The target was a bacterial DUF5678 domain-containing protein.

Target sequence: MTDKKRFLEKNSILIKEFDRYVLEHPAFANKIPDNALVVMHLEGDDEFNNWAKETAQSVAEKDNPIVYVTITELKPVRSRIEKLKLELAA

Starting nanobody sequence: EVQLVESGGGVVQPGRSLRLSCAASGFTFSDYYMHWVRQAPGKGLEWIGNIGTIGGTNYNPSLKSLVTISRDDSTNTLYLQMNSLRAEDTAIYYCARSLGFIGKSPSPGVLDYWGKGTLVTVSS

Predicted complex (target, then binder):
Amino acid sequence: MTDKKRFLEKNSILIKEFDRYVLEHPAFANKIPDNALVVMHLEGDDEFNNWAKETAQSVAEKDNPIVYVTITELKPVRSRIEKLKLELAA
Amino acid sequence: EVQLVESGGGVVQPGRSLRLSCAASGFTFSDYYMHWVRQAPGKGLEWIGNIGTIGGTNYNPSLKSLVTISRDDSTNTLYLQMNSLRAEDTAIYYCARSLGFIGKSPSPGVLDYWGKGTLVTVSS
């Protein structure tokens, strides 16, 4: 069972989405305490959320407030192709 | 397994610029926040700044105008550009990683792997 690897991969996806969100919403960053350890949760995935909580608690120190960010909905994955051209070889 | 190797240190004259590198291996570099931390002789650790997974940077306010952090995920390399170096910038410079978003001034325990450091000496 590769739960740890699967959870790390999911965490990376969610962190990247959160980083993009914060770049698009700079006022939101002001709500996050300095030295905060941000923990990603995904609504409906209890296994991942428990892993993320336990992982954060294992490394957090007294001066690191833990902030949970629960993503309740992600947009579906879509192709990045804006335009294409189909050519048949003659 | 996980390795972080700093390079580019040495003796440099005041007023000059220097770019440090940190080569990463043994983990998926693009998934982690990367940090620079320094320690001047006889002093404690001073966090310089970090760079996030999509390139957002945070800096120690006292150093913000003097440094630039960048990363190249295609070569697994973290960079620190330092300008207008002064004698007080003499220190061992470390790179380190963390999982997740950390705002400013992370505690050392949050940085789970550290390089061995590279010495920068600013001297006339």
């Amino acid at each position: 069972m590769t739960d740890k690897k699967r959870f790390l991969e999911k965490n990376s996806i969610l962190i990247k989405e959160f980083d993009r969100y914060v770049l698009e919403h700079p006022a939101f960053a002001n709500k996050i305490p300095d030295n905060a350890l941000v923990v990603m949760h995904l609504e409906g995935d209890d296994e991942f959320n428990n892993w993320a909580k336990e992982t954060a608690q294992s490394v957090a120190e007294k001066d690191n407030p833990i902030v949970y960010v629960t993503i309740t909905e992600l947009k579906p994955v879509r192709s990045r192709i804006e335009k294409l051209k189909l050519e048949l070889a003659a | 397994e996980v390795q972080l190797v700093e390079s580019g240190g040495g003796v440099v004259q005041p007023g000059r610029s220097l770019r440090l590198s940190c080569a990463a291996s043994g983990f998926t570099f693009s998934d982690y926040y990367m940090h620079w931390v320094r320690q001047a002789p006889g002093k404690g650790l001073e966090w310089i700044g970090n760079i996030g997974t999509i390139g957002g940077t945070n800096y120690n306010p006292s150093l913000k105008s003097l440094v630039t952090i960048s990363r190249d995920d295609s070569t697994n390399t973290l960079y620190l550009q330092m300008n207008s170096l002064r004698a007080e910038d003499t220190a061992i410079y470390y790179c380190a990683r963390s999982l997740g978003f950390i705002g400013k001034s992370p505690s050392p325990g949050v940085l789970d792997y550290w390089g061995k450091g590279t010495l920068v000496t600013v001297s006339s």

Every structure, and every verdict on whether binding rose, fell or held, was computed rather than measured.

Round 1 tried I54→Y + P106→Q. All told, this variant was predicted to bind no differently from the starting design, which remained the parent sequence. In CDR2, I54 had rested against target D19, R20 and L23; the tyrosine traded L23 for K16 and hydrogen-bonded to R20. In CDR3, Q106 only grazed target L37. Binder D31 lost its hold on target S12, so gains and losses may have cancelled.

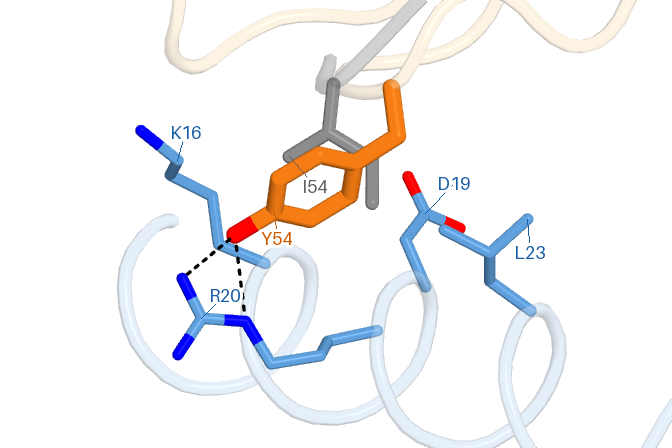
I54→Y beside target K16, D19, R20 and L23, with the old side chain gray, the new one orange and the target's residues blue. These views use one predicted model apiece and draw its polar contacts as dashes; the text counts only contacts that most of the models share.

In round 2, given I54→L + G100→E, predicted binding dropped. The variant could not be placed reliably on the target, so its contacts were unknown. Binder G100 had lain near the hydrophobic target residues I15 and V38, plausibly a poor home for a carboxylate, though the leucine may also have contributed.

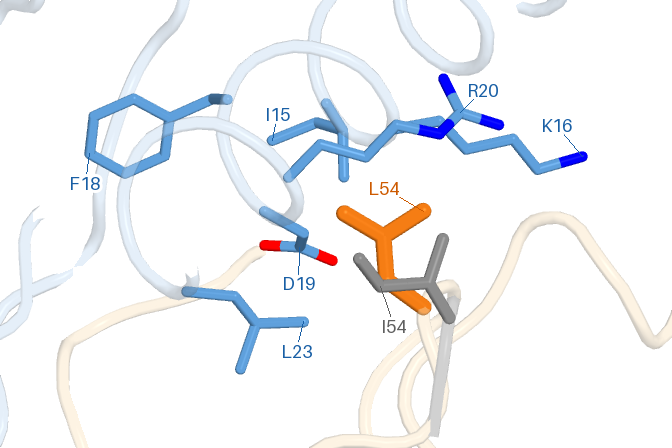
I54→L, overlaid on the parent's pose, near target D19, R20 and L23.

Swapping in L99→F + S105→K in round 3 left an equally good binder, by prediction, and neither substitution was kept. Binder L99 had only brushed target L8, N11 and W51, whereas the larger ring settled against N11, W51 and T55. Position 105 stayed at the fringe of target N35. The added contact brought no evident benefit.

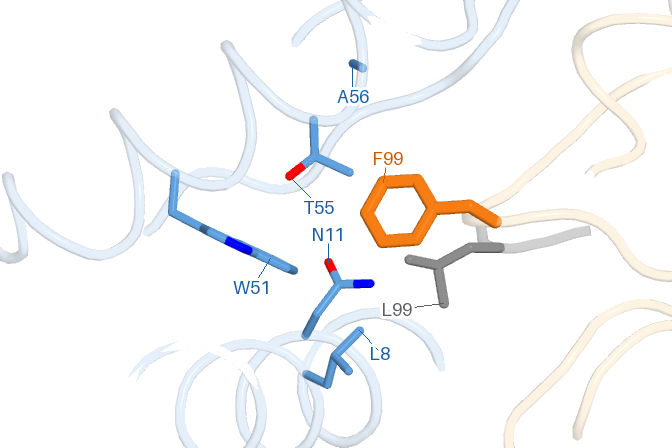
L99→F among target L8, N11, W51 and T55.

Round 4's L99→Y + K104→Y variant was predicted to bind more weakly. Both original CDR3 residues had touched the target only lightly, binder K104 near target D34 and N35. With no dependable model of the new complex, the contacts could not explain the loss.

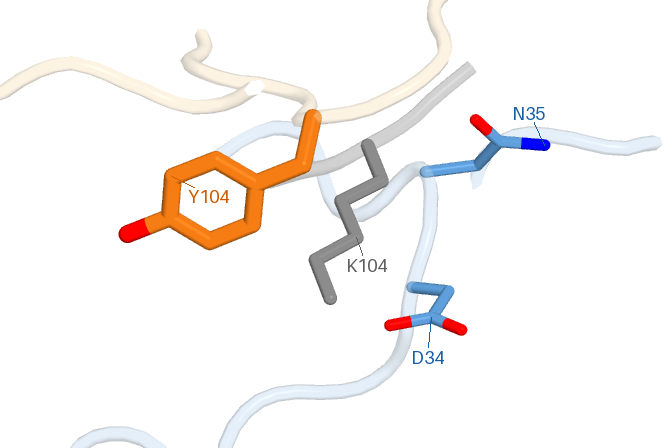
K104→Y, overlaid on the parent's pose, beside target D34 and N35.

With T53→S + L99→D + S107→G in round 5, computed binding fell, and no trustworthy arrangement emerged. Binder T53 had leaned on target K16 and hydrogen-bonded to D19, while binder S107 had met target E61 and N64. Trimming both side chains may have loosened these contacts, and the aspartate would have brought charge close to target L8 and W51.

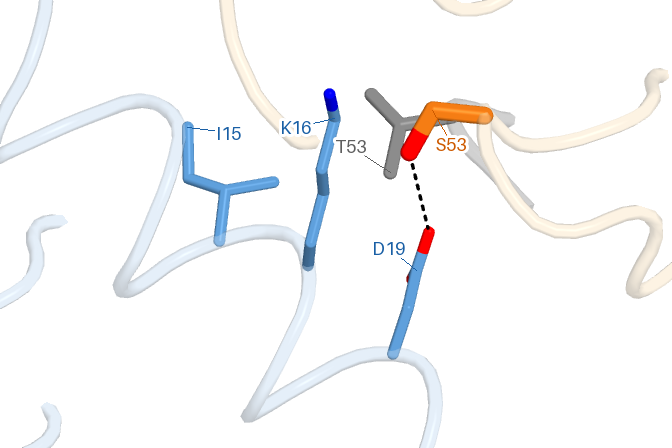
T53→S next to target I15, K16 and D19.

Introducing D31→E + T53→D in round 6 was expected to leave a weaker binder. In CDR1, D31 had formed a salt bridge with target K16 and a hydrogen bond with S12. The variant's placement was uncertain, but a longer acid might have spoiled that geometry, and an aspartate at binder position 53 would probably have repelled target D19.

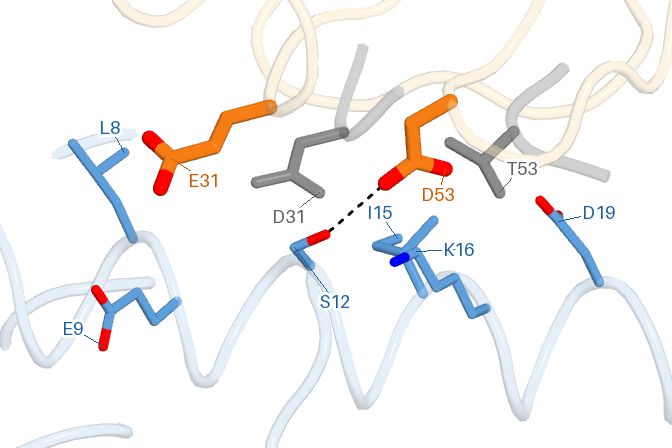
D31→E + T53→D near target S12, K16 and D19.

Round 7 made G103→K + K104→G, shifting a lysine one place along CDR3. Overall, the variant was predicted to bind far more strongly, and it became the parent sequence. The old lysine had merely skimmed target D34 and N35. The new one lay against target I32 and D34, formed a salt bridge with D34, and hydrogen-bonded to the backbone of A29 and I32. Lysine suits such a site because its hydrocarbon stem can cover nonpolar surface while its amine reaches carbonyls and an acid. The glycine may have helped the loop adjust, but the two effects were not separated.

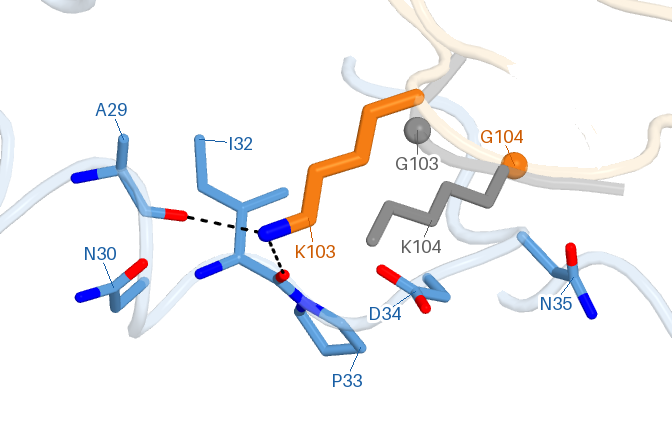
G103→K + K104→G beside target A29, I32, D34 and N35.

In round 8, given L99→P + I102→L + V110→G, predicted binding dropped steeply. These CDR3 residues had contacted the target at L8, at N35 and A36, and at N64, respectively. No credible complex was obtained. Adding a proline and a glycine together could have altered the loop's shape, but no single substitution could be blamed.

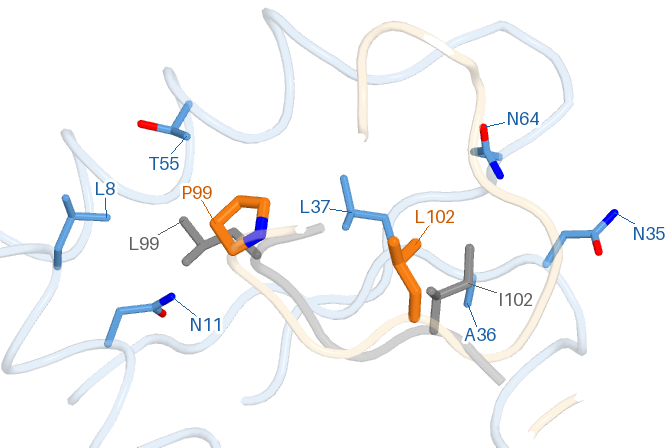
L99→P + I102→L with target L8, N11, N35 and A36.

Swapping in L99→F + G104→R in round 9 gave a weaker predicted binder. The phenylalanine left target L8 for N11, W51 and T55, and the arginine gained a salt bridge and a backbone hydrogen bond with target D34. However, binder K103 no longer rested on target I32. Since L99→F had been part of a neutral pair in round 3, one reading was that the arginine disturbed its neighbour.

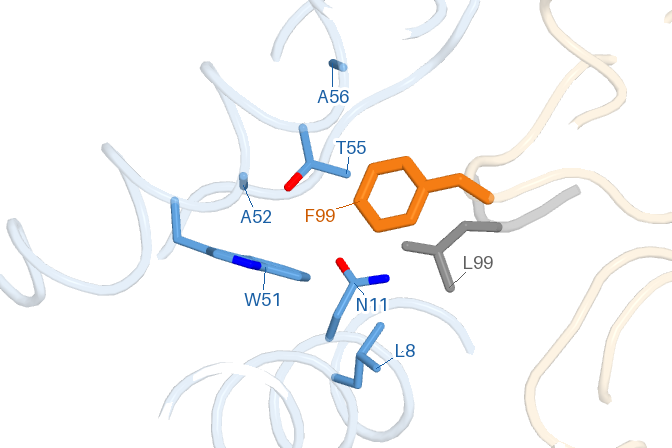
L99→F near target L8, N11, W51 and T55.

The T53→W + P106→Q variant of round 10 was computed to bind far more weakly and could not be positioned with confidence. Binder P106 had been peripheral, and the glutamine had been tolerated in round 1. Suspicion therefore fell on the bulky tryptophan, which replaced a small hydrogen-bonding partner of target D19.

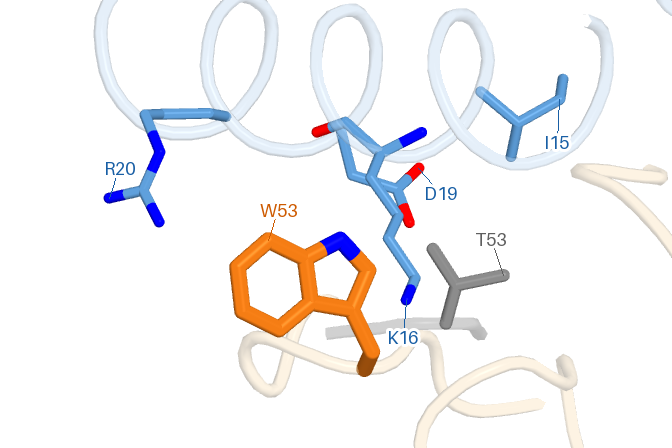
T53→W beside target I15, K16, D19 and R20.

With G56→R + G100→Y + I102→L in round 11, predicted binding rose sharply, and all three entered the parent sequence. Where binder G100 had offered no side chain, the tyrosine covered target L37, V39 and A56 and hydrogen-bonded to the A56 backbone. In CDR2, R56 scarcely reached target V22, while binder L102 kept the isoleucine's contacts with target N35 and A36. Covering a hydrophobic patch was the most visible explanation, although the tyrosine was not tested alone.

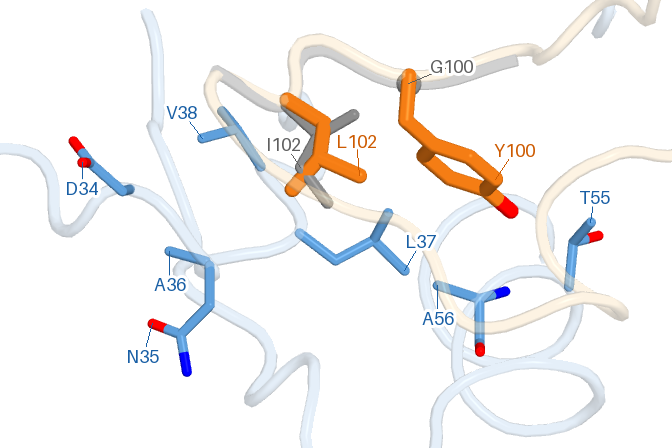
G100→Y + I102→L among target N35, A36, L37 and A56.

Introducing L102→Y + G104→H in round 12 was predicted to leave a much weaker binder. Residue 102 shifted from target N35 and A36 to A36 and L37, and the histidine kept the glycine's backbone bond to target D34. Over in CDR2, T53 lost its hydrogen bonds to target D19, suggesting that extra bulk in CDR3 had changed how the whole nanobody sat.

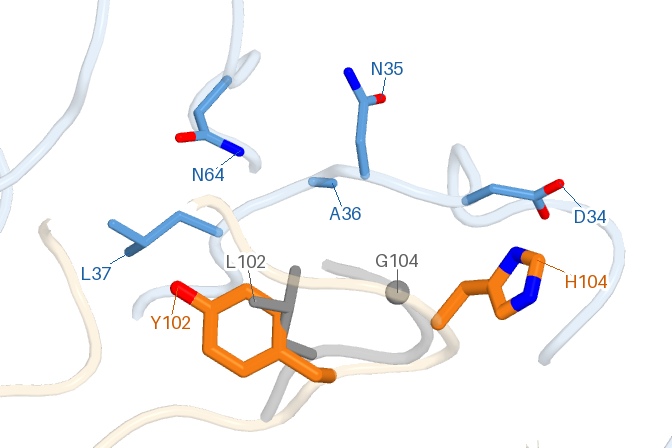
L102→Y + G104→H near target D34, N35, A36 and L37.

Round 13 tried Y33→F + L102→D. All told, the variant bound far more weakly in the model. In CDR1, phenylalanine preserved the packing against target I15 and D19 but lacked the hydroxyl that had bonded to D19. The aspartate made no lasting contact where leucine had met target N35 and A36. Nearby, binder Y100 lost target V39 and its bond to A56, so the damage appeared to spread along CDR3.

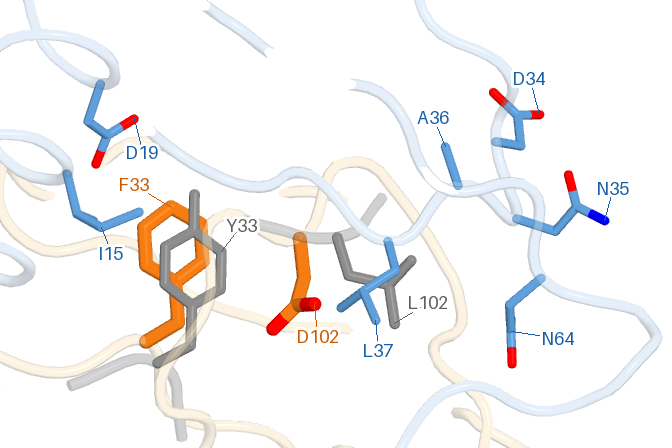
Y33→F + L102→D with target I15, D19, N35 and A36.

In round 14, given S107→H + V110→E, computed binding fell a long way. The histidine still hydrogen-bonded to target N64 but gave up the serine's backbone bond there and its contact with target E61. The glutamate stayed against target L37, setting a charge where valine had offered a hydrophobic match. Either change could have been costly.

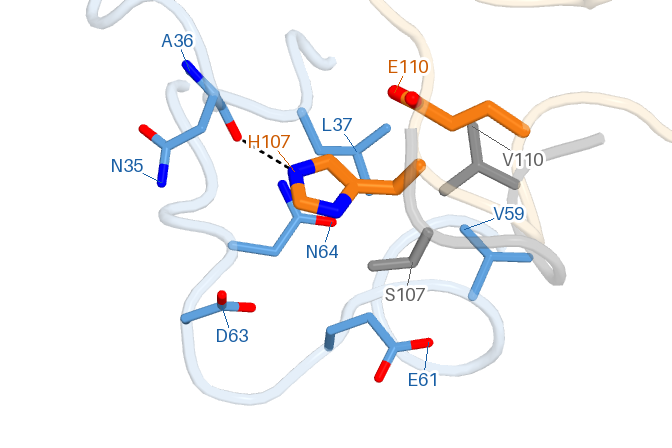
S107→H + V110→E beside target L37, E61 and N64.

Swapping in F101→Y + L102→R + V110→G in round 15 left a far weaker predicted binder. Binder F101 had nestled among target F18, V22, I32 and V38, pairing its backbone with that of V38. Tyrosine occupied the same pocket without that pairing, perhaps because its hydroxyl fitted the oily surroundings poorly. The arginine moved from target N35 and A36 to L37, while the glycine exchanged target L37 for a backbone bond with V59. Binder G104 and S105 also lost backbone bonds to the target.

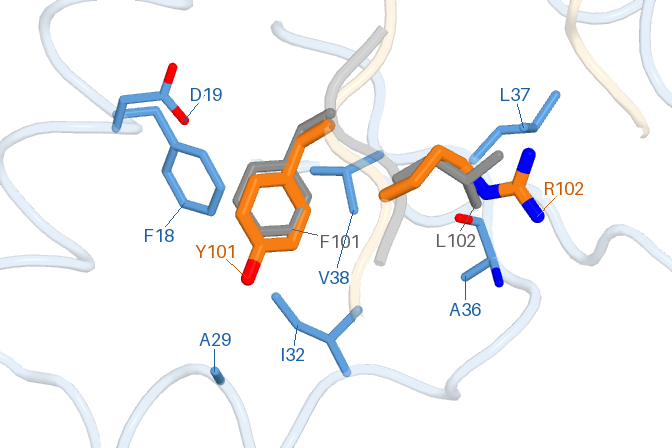
F101→Y + L102→R among target F18, I32, L37 and V38.

Round 16's Y33→I + Y100→M variant was expected to bind much more weakly. The isoleucine hardly reached target I15 and let go of D19, to which binder T53 also stopped hydrogen-bonding. Methionine still found hydrophobic company at target V39, A52, T55 and A56, but lost L37 and the bond to the A56 backbone. Both removed rings had been well engaged, so the loss could not be assigned to one.

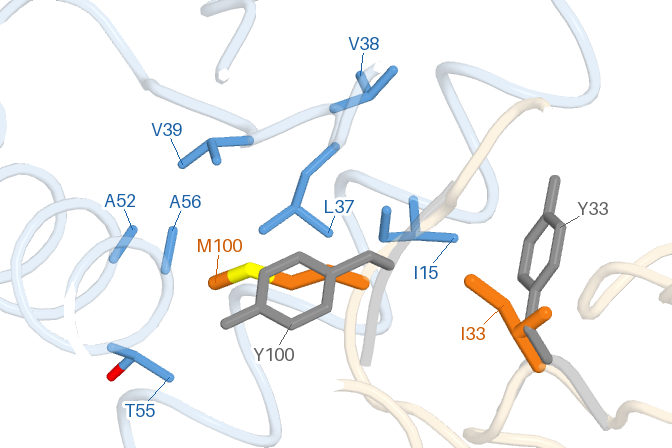
Y33→I + Y100→M near target I15, L37, V39 and A56.

With Y100→E + K103→Y in round 17, predicted binding dropped heavily. Of the former tyrosine's target partners, the glutamate retained only L37. Binder Y103 lay on target A29 and I32 and made backbone bonds with N35 and A36, but could not replace the salt bridge to D34. The pair seemed to sacrifice both hydrophobic cover and charge pairing.

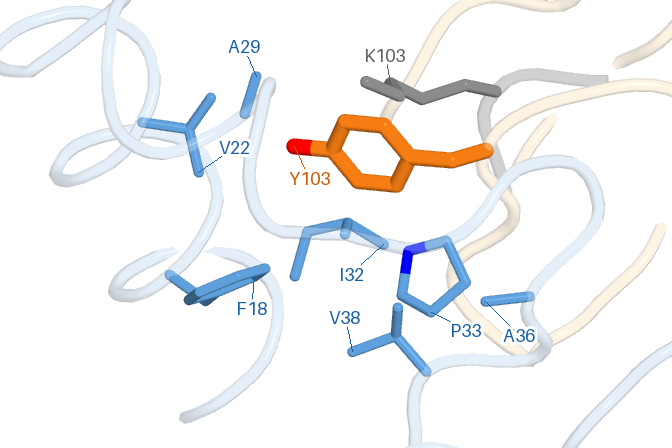
K103→Y beside target A29, I32 and A36.

Introducing F29→L + L99→P in round 18 gave a stronger predicted binder, which became the parent sequence. Position 29 in CDR1 had no stable target contact before or after. The proline kept the leucine's backbone bond to target N11 and lost L8, while binder Y100 gained target V59 and binder D31 gained a backbone bond to target S12. Proline may have stiffened CDR3 in a useful shape, though an indirect effect of binder L29 was also possible. The same proline had appeared in round 8, showing that a losing combination need not rule out each of its members.

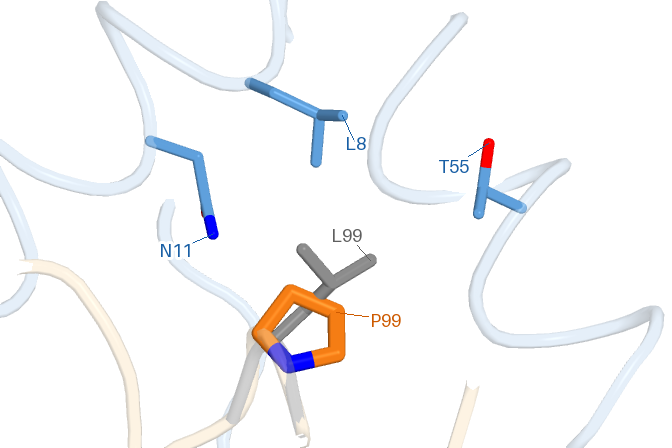
L99→P near target L8, N11 and T55.

Round 19 tried Y100→F + L102→I. On balance, this variant was predicted to bind no differently, and the parent sequence stood. Phenylalanine kept target L37, V39 and A56, exchanged V59 for T55, and lost the hydrogen bond to A56. Isoleucine retained target N35 and A36. The ring at binder position 100 thus seemed to matter more than its hydroxyl, although a new backbone bond between binder K103 and target D34 may have compensated.

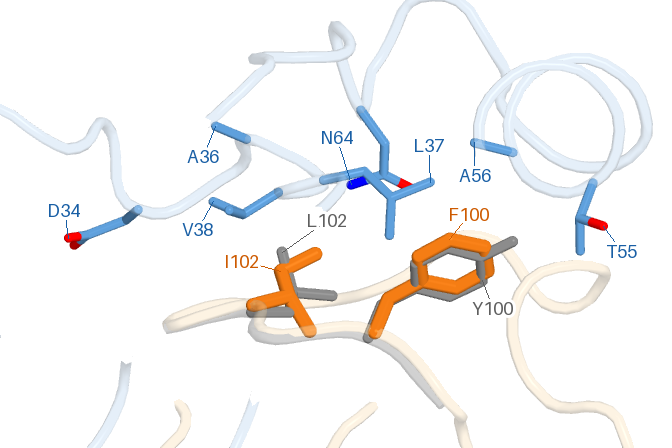
Y100→F + L102→I among target A36, L37, T55 and A56.

The best design overall came from round 18 and was predicted to bind far more strongly than the starting nanobody. It carried F29→L + G56→R + L99→P + G100→Y + I102→L + G103→K + K104→G.

Final sequence: EVQLVESGGGVVQPGRSLRLSCAASGFTLSDYYMHWVRQAPGKGLEWIGNIGTIGRTNYNPSLKSLVTISRDDSTNTLYLQMNSLRAEDTAIYYCARSPYFLKGSPSPGVLDYWGKGTLVTVSS

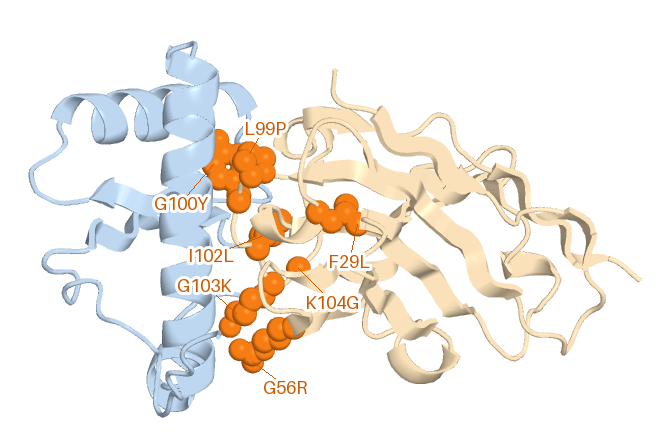
The whole final complex, with the target pale blue, the binder pale orange and side chains that differ from the start as orange spheres.

The predictions favored a binder whose CDR3 carried much of the interface. They preferred an aromatic ring at position 100 over target L37, V39 and A56, phenylalanine at 101 in the pocket of target F18, V22, I32 and V38, and leucine or isoleucine at 102 against target N35 and A36. Lysine at 103, followed by glycine, engaged target D34 and the nearby backbone. Proline at 99, serine at 107 and valine at 110 flanked this core. In the other loops, the favored designs kept binder Y33 and T53 hydrogen-bonded to target D19, and binder D31 paired with target K16.

The predictions disfavored variants with acids at binder positions 53, 99, 100, 102 or 110, bulky residues at 53 or 104, tyrosine or arginine at 102, glycine at 110, or a replacement for Y33. Because substitutions always came in combination, these preferences were inferences. Added contacts alone did not ensure better predicted binding, and the favored designs matched the local chemistry while leaving the main existing anchors in place.